Engineer: The site on PqqD, a pyrroloquinoline quinone biosynthesis peptide chaperone from Pseudonocardiaceae, combines an exposed strand edge, hydrophobic side chains and several arginines. How does a 76-residue minibinder satisfy that mixture?

Target: MSSDPGATRPAPPALPDTARPRLGPHLRLRFDRSRGKHVLLGPESVIVLNGTGADVVGLCDGSTTVAGIVDELRTRYQRPVDDEVRDFLARMAARRHVVVEPVTVEPVTVEEVR

Starting binder: QDESEGDFDGEFYSSEEMLAEKEKLFEKILSKSSKKERKRIREMYEKVKKNAKDWFEFVDLLVELVNDILEEFENQ

The predicted pose of the binder on its target:
Amino acid sequence: MSSDPGATRPAPPALPDTARPRLGPHLRLRFDRSRGKHVLLGPESVIVLNGTGADVVGLCDGSTTVAGIVDELRTRYQRPVDDEVRDFLARMAARRHVVVEPVTVEPVTVEEVR
Amino acid sequence: QDESEGDFDGEFYSSEEMLAEKEKLFEKILSKSSKKERKRIREMYEKVKKNAKDWFEFVDLLVELVNDILEEFENQ
Repeated sequence: MSSDPGATRPAPPALPDTARPRLGPHLRLRFDRSRGKHVLLGPESVIVLNGTGADVVGLCDGSTTVAGIVDELRTRYQRPVDDEVRDFLARMAARRHVVVEPVTVEPVTVEEVR
Repeated sequence: QDESEGDFDGEFYSSEEMLAEKEKLFEKILSKSSKKERKRIREMYEKVKKNAKDWFEFVDLLVELVNDILEEFENQ
């Protein structure tokens, strides 16, 4: 396995469009006035977000789907941001900075089989 | 306007680096404050230190304290 962090890095798997990401329970989003940027405060590290990263994280409330986040930001920025947003979310999820609750309930239990 | 060019990104820092930065900024604020304000601000800092349950909460509360103080200065 290559472990060269500067050369190549496999893209993390994308989140499903139906997932509802939320911040990891160990992180808090704060605005840092001294920097003029939002930060994700964690127990051992801090992530200083740029404006677009902060916008994505701000929509990770556990109630908005990935598709919904993409749609909101596409409208807000008036440009196609689909791949960029999905890639950012995948990177954040891979580091467990955002999490998705398991989809354990299921609709396949519907009596509609008839 | 082209204000949406930036990448969706974030930069990593250690909590220790963030704490050191906020402590340095806090000291700078105190050195520029009047005697009355230094006492008030110091008491607010001691309250944050007392209320924090661990390093993480201390950094979190300190960020908010510094924000509040800076906002006060900007509104004066």

Analyst: It starts by pairing a strand with the target's Val46 and Val48, while its third helix offers acidic side chains to the target's Arg28, Arg30 and Arg33. All structures and binding changes here are computed predictions, not laboratory measurements. Each step edits the baseline, the best design so far.

Engineer: The first step changes Asp7 to Asn, Phe8 to Leu and Ser14 to Asp. What happens?

Analyst: In the binder's opening loop, Asp7 makes backbone hydrogen bonds to target Asn50 and Thr52, and Phe8 fills a patch including target Val56, Tyr77 and Phe88. Ser14 only grazes the target. Computed binding goes down, so the baseline stays. Leu8 covers less of the patch, Asn7 loses the hydrogen bonds and Asp14 remains peripheral. No single edit can be blamed.

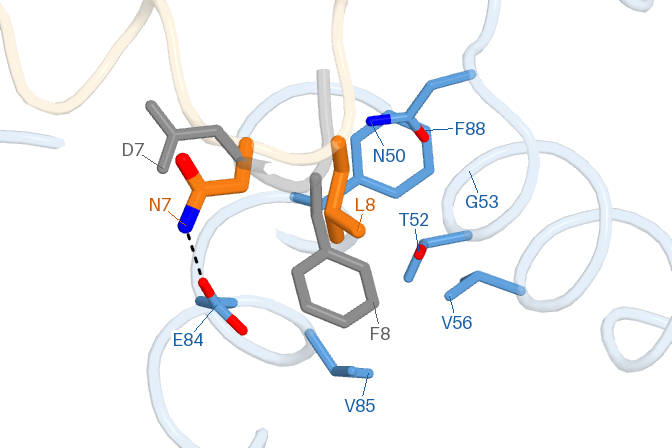
Phe8 to Leu and Asp7 to Asn near target Asn50, Thr52 and Phe88, with old side chains gray, new ones orange and target residues blue. Throughout, dashed lines are the polar contacts of just the one model drawn; the text counts only contacts that most of the models share.

Engineer: What about Met18 to Tyr, in the first helix?

Analyst: Met18 rests against target Val46. With this edit computed binding goes up, and Tyr18 joins the baseline. It keeps that contact, reaches target Val39 and Leu41, and hydrogen-bonds to target Asp32. A ring with a polar tip probably suits this hydrophobic surface bordered by charge.

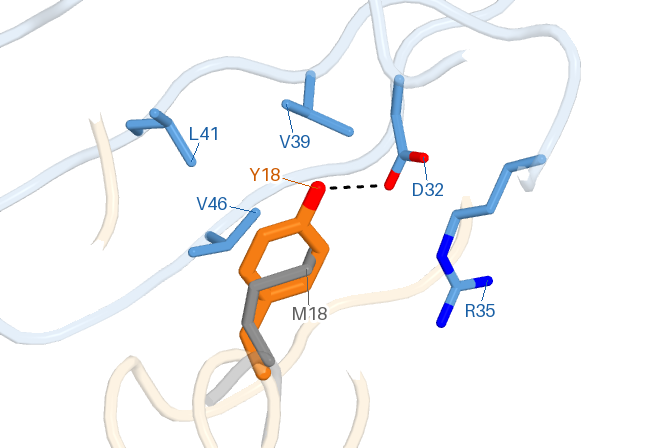
Met18 to Tyr beside target Asp32, Val39, Leu41 and Val46.

Engineer: And Ser15 to Leu with Glu21 to Asp, in the same helix?

Analyst: Ser15 hydrogen-bonds to the target backbone from Gly42 to Ser45, and Glu21 forms a salt bridge with target Arg35. Computed binding goes up, and both edits carry forward. Leu15 gives up the side-chain hydrogen bonds but keeps the backbone pairing and packing with target Glu44, while Asp21 retains the bridge. These contacts don't readily explain the gain.

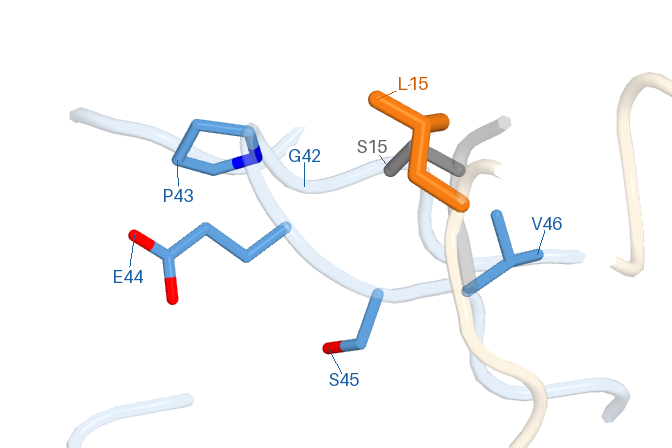
Ser15 to Leu near target Gly42, Pro43, Glu44 and Ser45.

Engineer: How do Asp7 to Glu and Phe8 to Asp fare?

Analyst: Asp7 still bonds to target Asn50 and Thr52, and Phe8 occupies its hydrophobic patch. Computed binding is about the same, and the baseline stands. Both replacements merely brush the target. Phe8 therefore seems less essential than it looks, which cautions against blaming its loss for the first step's result.

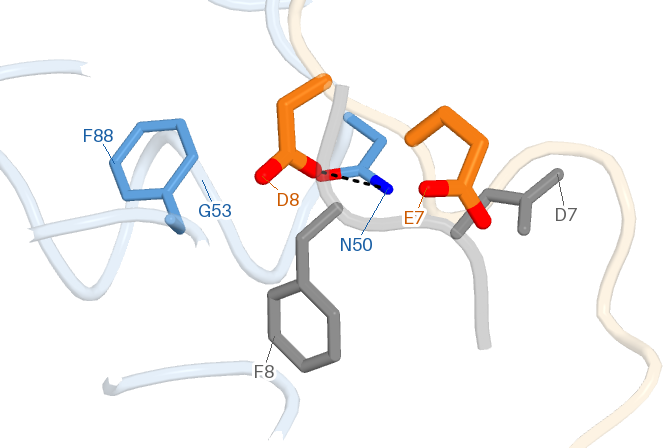
Phe8 to Asp and Asp7 to Glu near target Asn50, Gly53 and Phe88, with the old binder laid onto the new pose.

Engineer: What does Gly10 to Phe do in the binder's strand?

Analyst: Gly10 hardly reaches target Ile47, Leu49 and Phe88. Computed binding goes up, making this the baseline. The ring nestles among those residues and target Arg91, Met92 and Arg95, probably filling space that glycine leaves empty between the target's strand and helix.

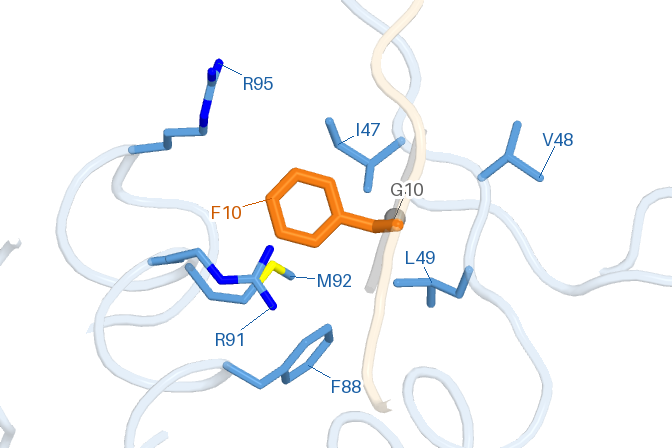
Gly10 to Phe among target Ile47, Leu49, Phe88 and Met92.

Engineer: Next come Glu11 to Ile, Phe12 to Thr and Val63 to Leu. What follows?

Analyst: Glu11 pairs its backbone with target Val48, Phe12 lies against target Ser45 and Ile47, and Val63, in the third helix, skims target Phe31 and Leu41. Together the edits send computed binding up, and all are kept. Ile11 preserves the pairing, Thr12 makes little contact, and Leu63 meets target Arg30, Asp32 and Leu41. Leucine's longer reach may help, but this step doesn't isolate it.

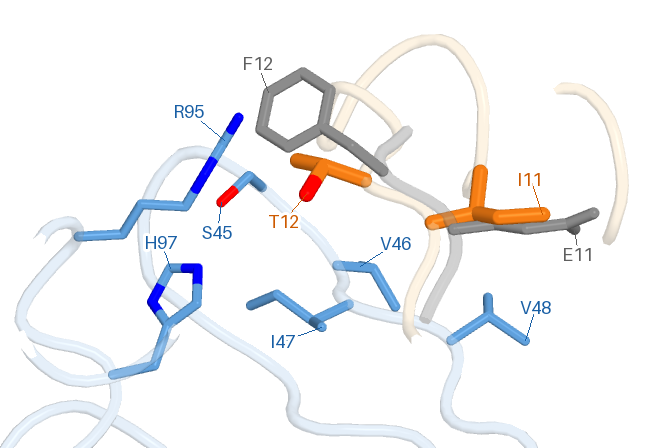
Phe12 to Thr and Glu11 to Ile along target Ser45, Ile47 and Val48.

Engineer: What if the edit is Tyr18 to Phe?

Analyst: Tyr18 hydrogen-bonds to target Asp32 and touches target Val46. Computed binding holds roughly level, so tyrosine stays. Phe18 lacks the hydrogen bond but contacts target Leu41 and Val46, suggesting that the ring matters more than the hydroxyl.

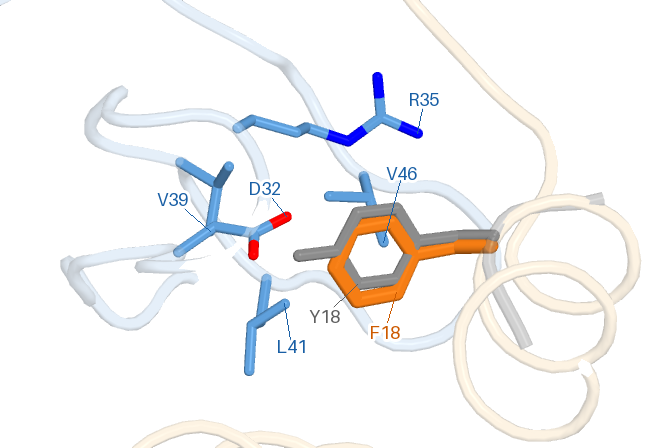
Tyr18 to Phe beside target Asp32, Leu41 and Val46.

Engineer: And Tyr18 to Arg?

Analyst: From the same contacts with target Asp32 and Val46, computed binding goes down sharply, and the edit is dropped. Arg18 still touches Val46 but forms no salt bridge with Asp32, and binder Leu15 loses its backbone bond to target Glu44. A flexible, charged chain is probably a poor substitute for a ring on this surface.

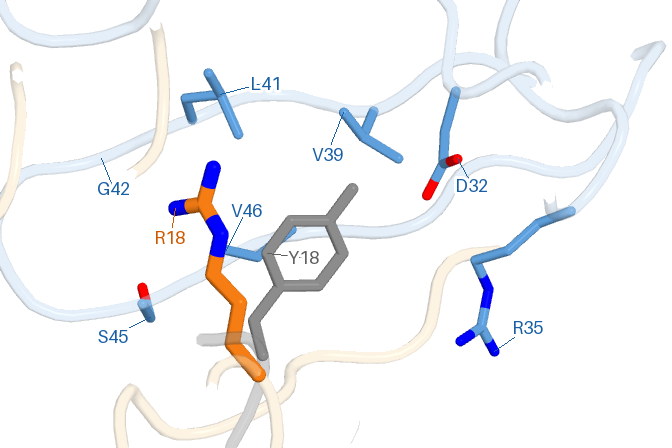
Tyr18 to Arg near target Asp32, Arg35 and Val46.

Engineer: How about Gln1 to Phe, Glu5 to Tyr and Tyr18 to Glu?

Analyst: Gln1 and Glu5 have no lasting target contact, while Tyr18 sits as before. Computed binding goes down, leaving the baseline in place. Phe1 stays free and Tyr5 reaches target Tyr77. Glu18 bridges to target Arg35, but binder Asp21 loses its own bridge there, and Glu18 lies close to the negative target Asp32. That repulsion and the missing ring are plausible causes, though the other edits may contribute.

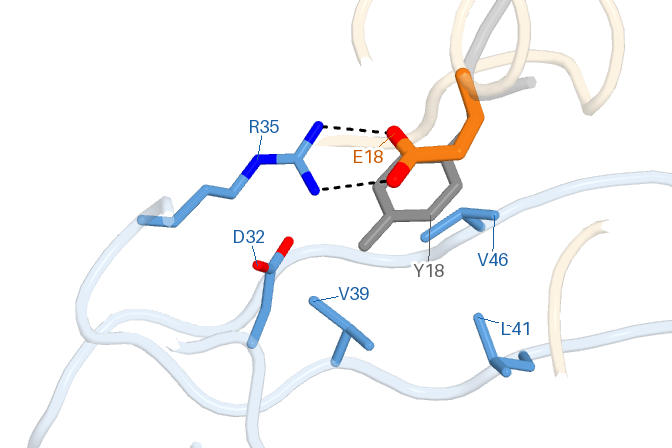
Tyr18 to Glu near target Asp32, Arg35 and Val46.

Engineer: What comes of reverting Ile11 to Glu?

Analyst: Ile11 pairs with target Val48 through its backbone. There is little change in computed binding, and Ile11 remains. Glutamate makes the same pairing, so the side chain appears secondary here.

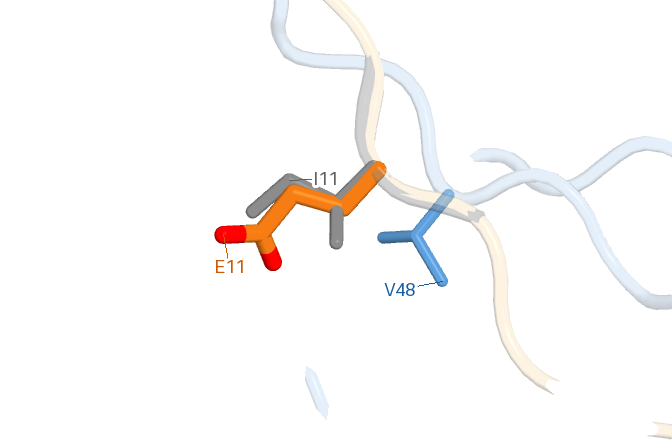
Ile11 to Glu opposite target Val48.

Engineer: And Tyr13 to Leu, further along the strand?

Analyst: Tyr13 leans on target Arg35 and Val48 and pairs its backbone with target Val46. Computed binding stays about level, so the baseline keeps tyrosine. Leu13 retains all but the Arg35 contact, which seems dispensable.

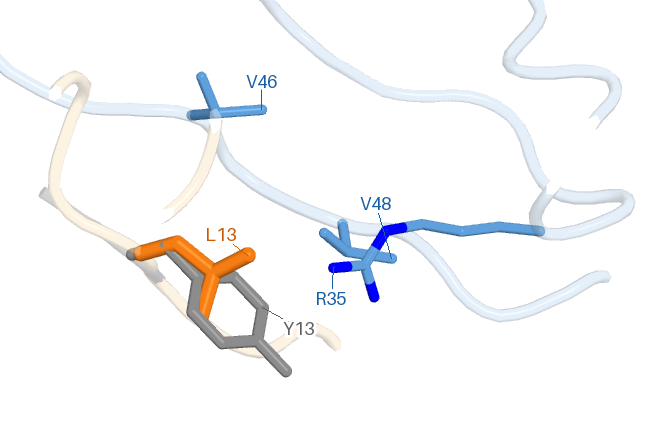
Tyr13 to Leu beside target Arg35, Val46 and Val48.

Engineer: This step combines Glu5 to Asn, Phe10 to Tyr and Phe56 to Tyr. What is the result?

Analyst: Glu5 has no steady partner, Phe10 fills its pocket, and Phe56, in the third helix, covers target Arg28 and Leu41 through Pro43. Computed binding is essentially unchanged, and none is kept. Asn5 stays free, Tyr10 occupies much the same pocket, and Tyr56 adds hydrogen bonds to the backbone of target His26 and Leu41. Those bonds may only repay the cost of taking the hydroxyl out of water.

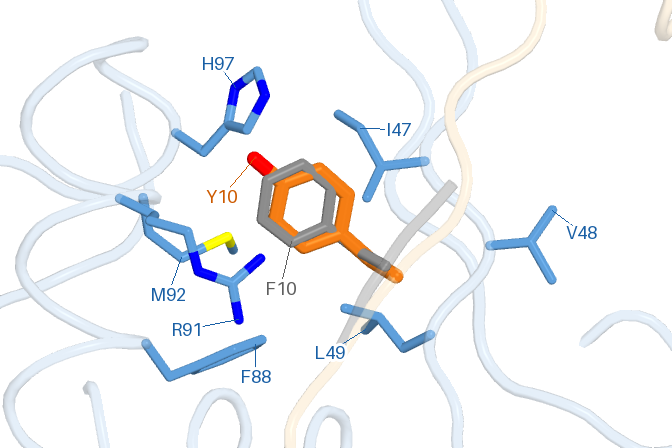
Phe10 to Tyr among target Ile47, Leu49, Phe88, Met92 and His97.

Engineer: What about Glu5 to Gln, Asp7 to Asn and Leu63 to Met?

Analyst: Glu5 is free, Asp7 now only grazes the target, and Leu63 sits against target Arg30, Asp32 and Leu41. Here computed binding goes down, and the edits are discarded. Gln5 gains a backbone hydrogen bond to target Arg79, as Asn7 does to target Asn50 and Thr52, while Met63 trades target Leu41 for Val39. Leucine may fit better, but the loop edits could also be responsible.

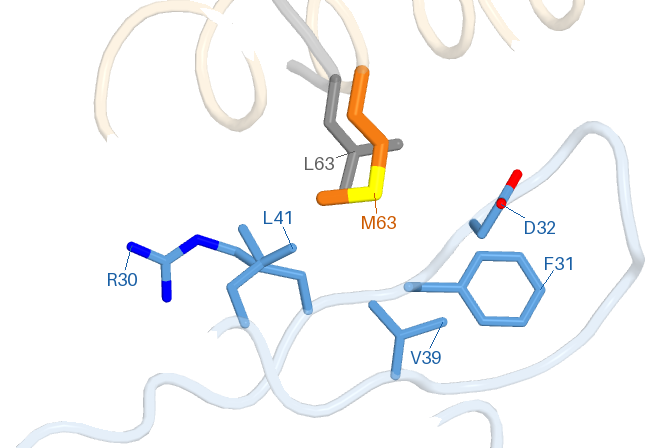
Leu63 to Met near target Arg30, Asp32, Val39 and Leu41.

Engineer: And Glu74 to Asp, near the third helix's end?

Analyst: Glu74 forms a salt bridge with target Arg33. Computed binding hardly moves, so Glu74 stays. Aspartate keeps the bridge, probably because the flexible arginine accommodates either length.

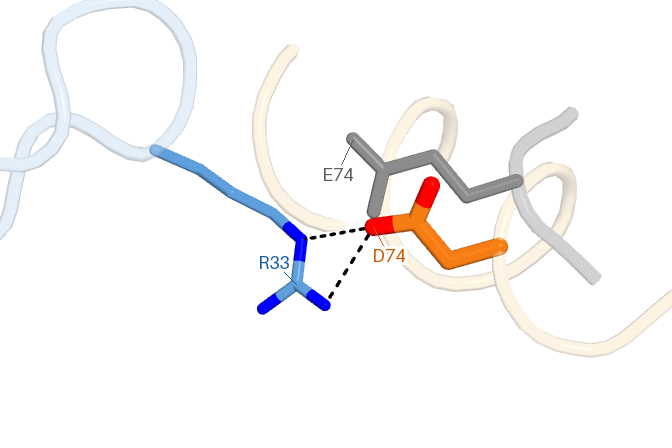
Glu74 to Asp beside target Arg33.

Engineer: What does Ser4 to Thr do?

Analyst: Ser4, in the opening loop, has no stable target contact. Computed binding remains about the same, and the baseline stands. Thr4 finds no partner either, which likely explains the result.

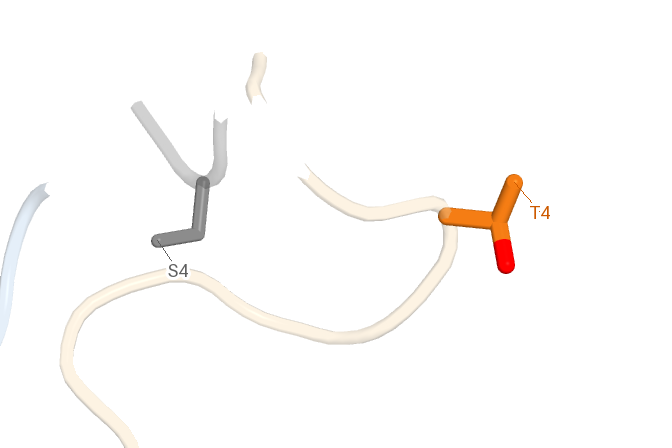
Ser4 to Thr, with the old binder laid onto the new pose and no target residue close enough to draw.

Engineer: And Ser4 to Gly with Glu5 to Asp?

Analyst: Neither original residue holds on to the target. Computed binding is again about level, and neither edit is adopted. Gly4 stays free and Asp5 just brushes target Thr52, so this stretch seems to contribute little.

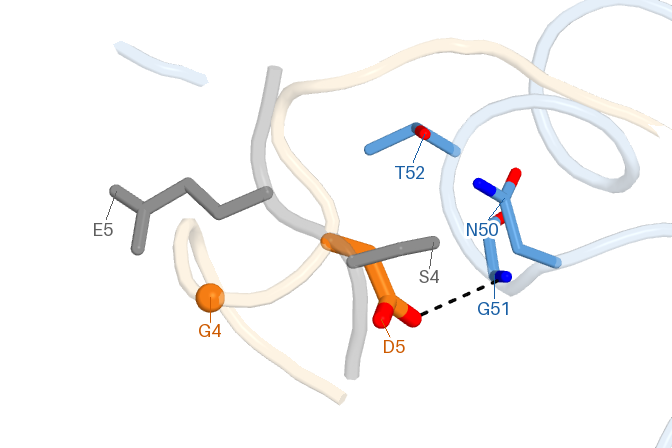
Ser4 to Gly and Glu5 to Asp near target Asn50, Gly51 and Thr52, with the old binder laid onto the new pose.

Engineer: Which design is best overall?

Analyst: The baseline from the sixth step, whose computed binding is far above the start's. It carries Gly10 to Phe, Glu11 to Ile, Phe12 to Thr, Ser15 to Leu, Met18 to Tyr, Glu21 to Asp and Val63 to Leu.

Final binder: QDESEGDFDFITYSLEEYLADKEKLFEKILSKSSKKERKRIREMYEKVKKNAKDWFEFVDLLLELVNDILEEFENQ

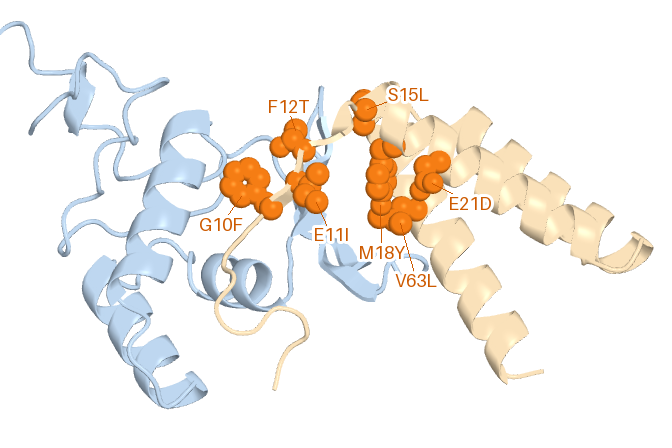
The final complex, with the target pale blue, the binder pale orange and side chains that differ from the start as orange spheres.

Engineer: So what does this target want from a binder?

Analyst: The predictions most clearly favor aromatic rings at binder position 10, between target Ile47 and Phe88, and at position 18, over target Val46. Binder positions 11 and 13 supply backbone pairing and tolerate the side-chain changes tried. Leu63, against target Leu41, is favored only as part of a group of edits, as are Thr12, Leu15 and Asp21.

The modelled interface also keeps a ring at binder position 56 and acids at 21, 60 and 74 facing target arginines, though no step tests removing those features. Binder Phe8 makes broad contact without proving necessary.

The predictions argue against charge at binder position 18, especially arginine. They show no gain from the edits tried in the opening loop, and extra hydrogen bonds bring no reliable benefit. They favor filling the hydrophobic surfaces beside the target's strand while keeping the backbone paired.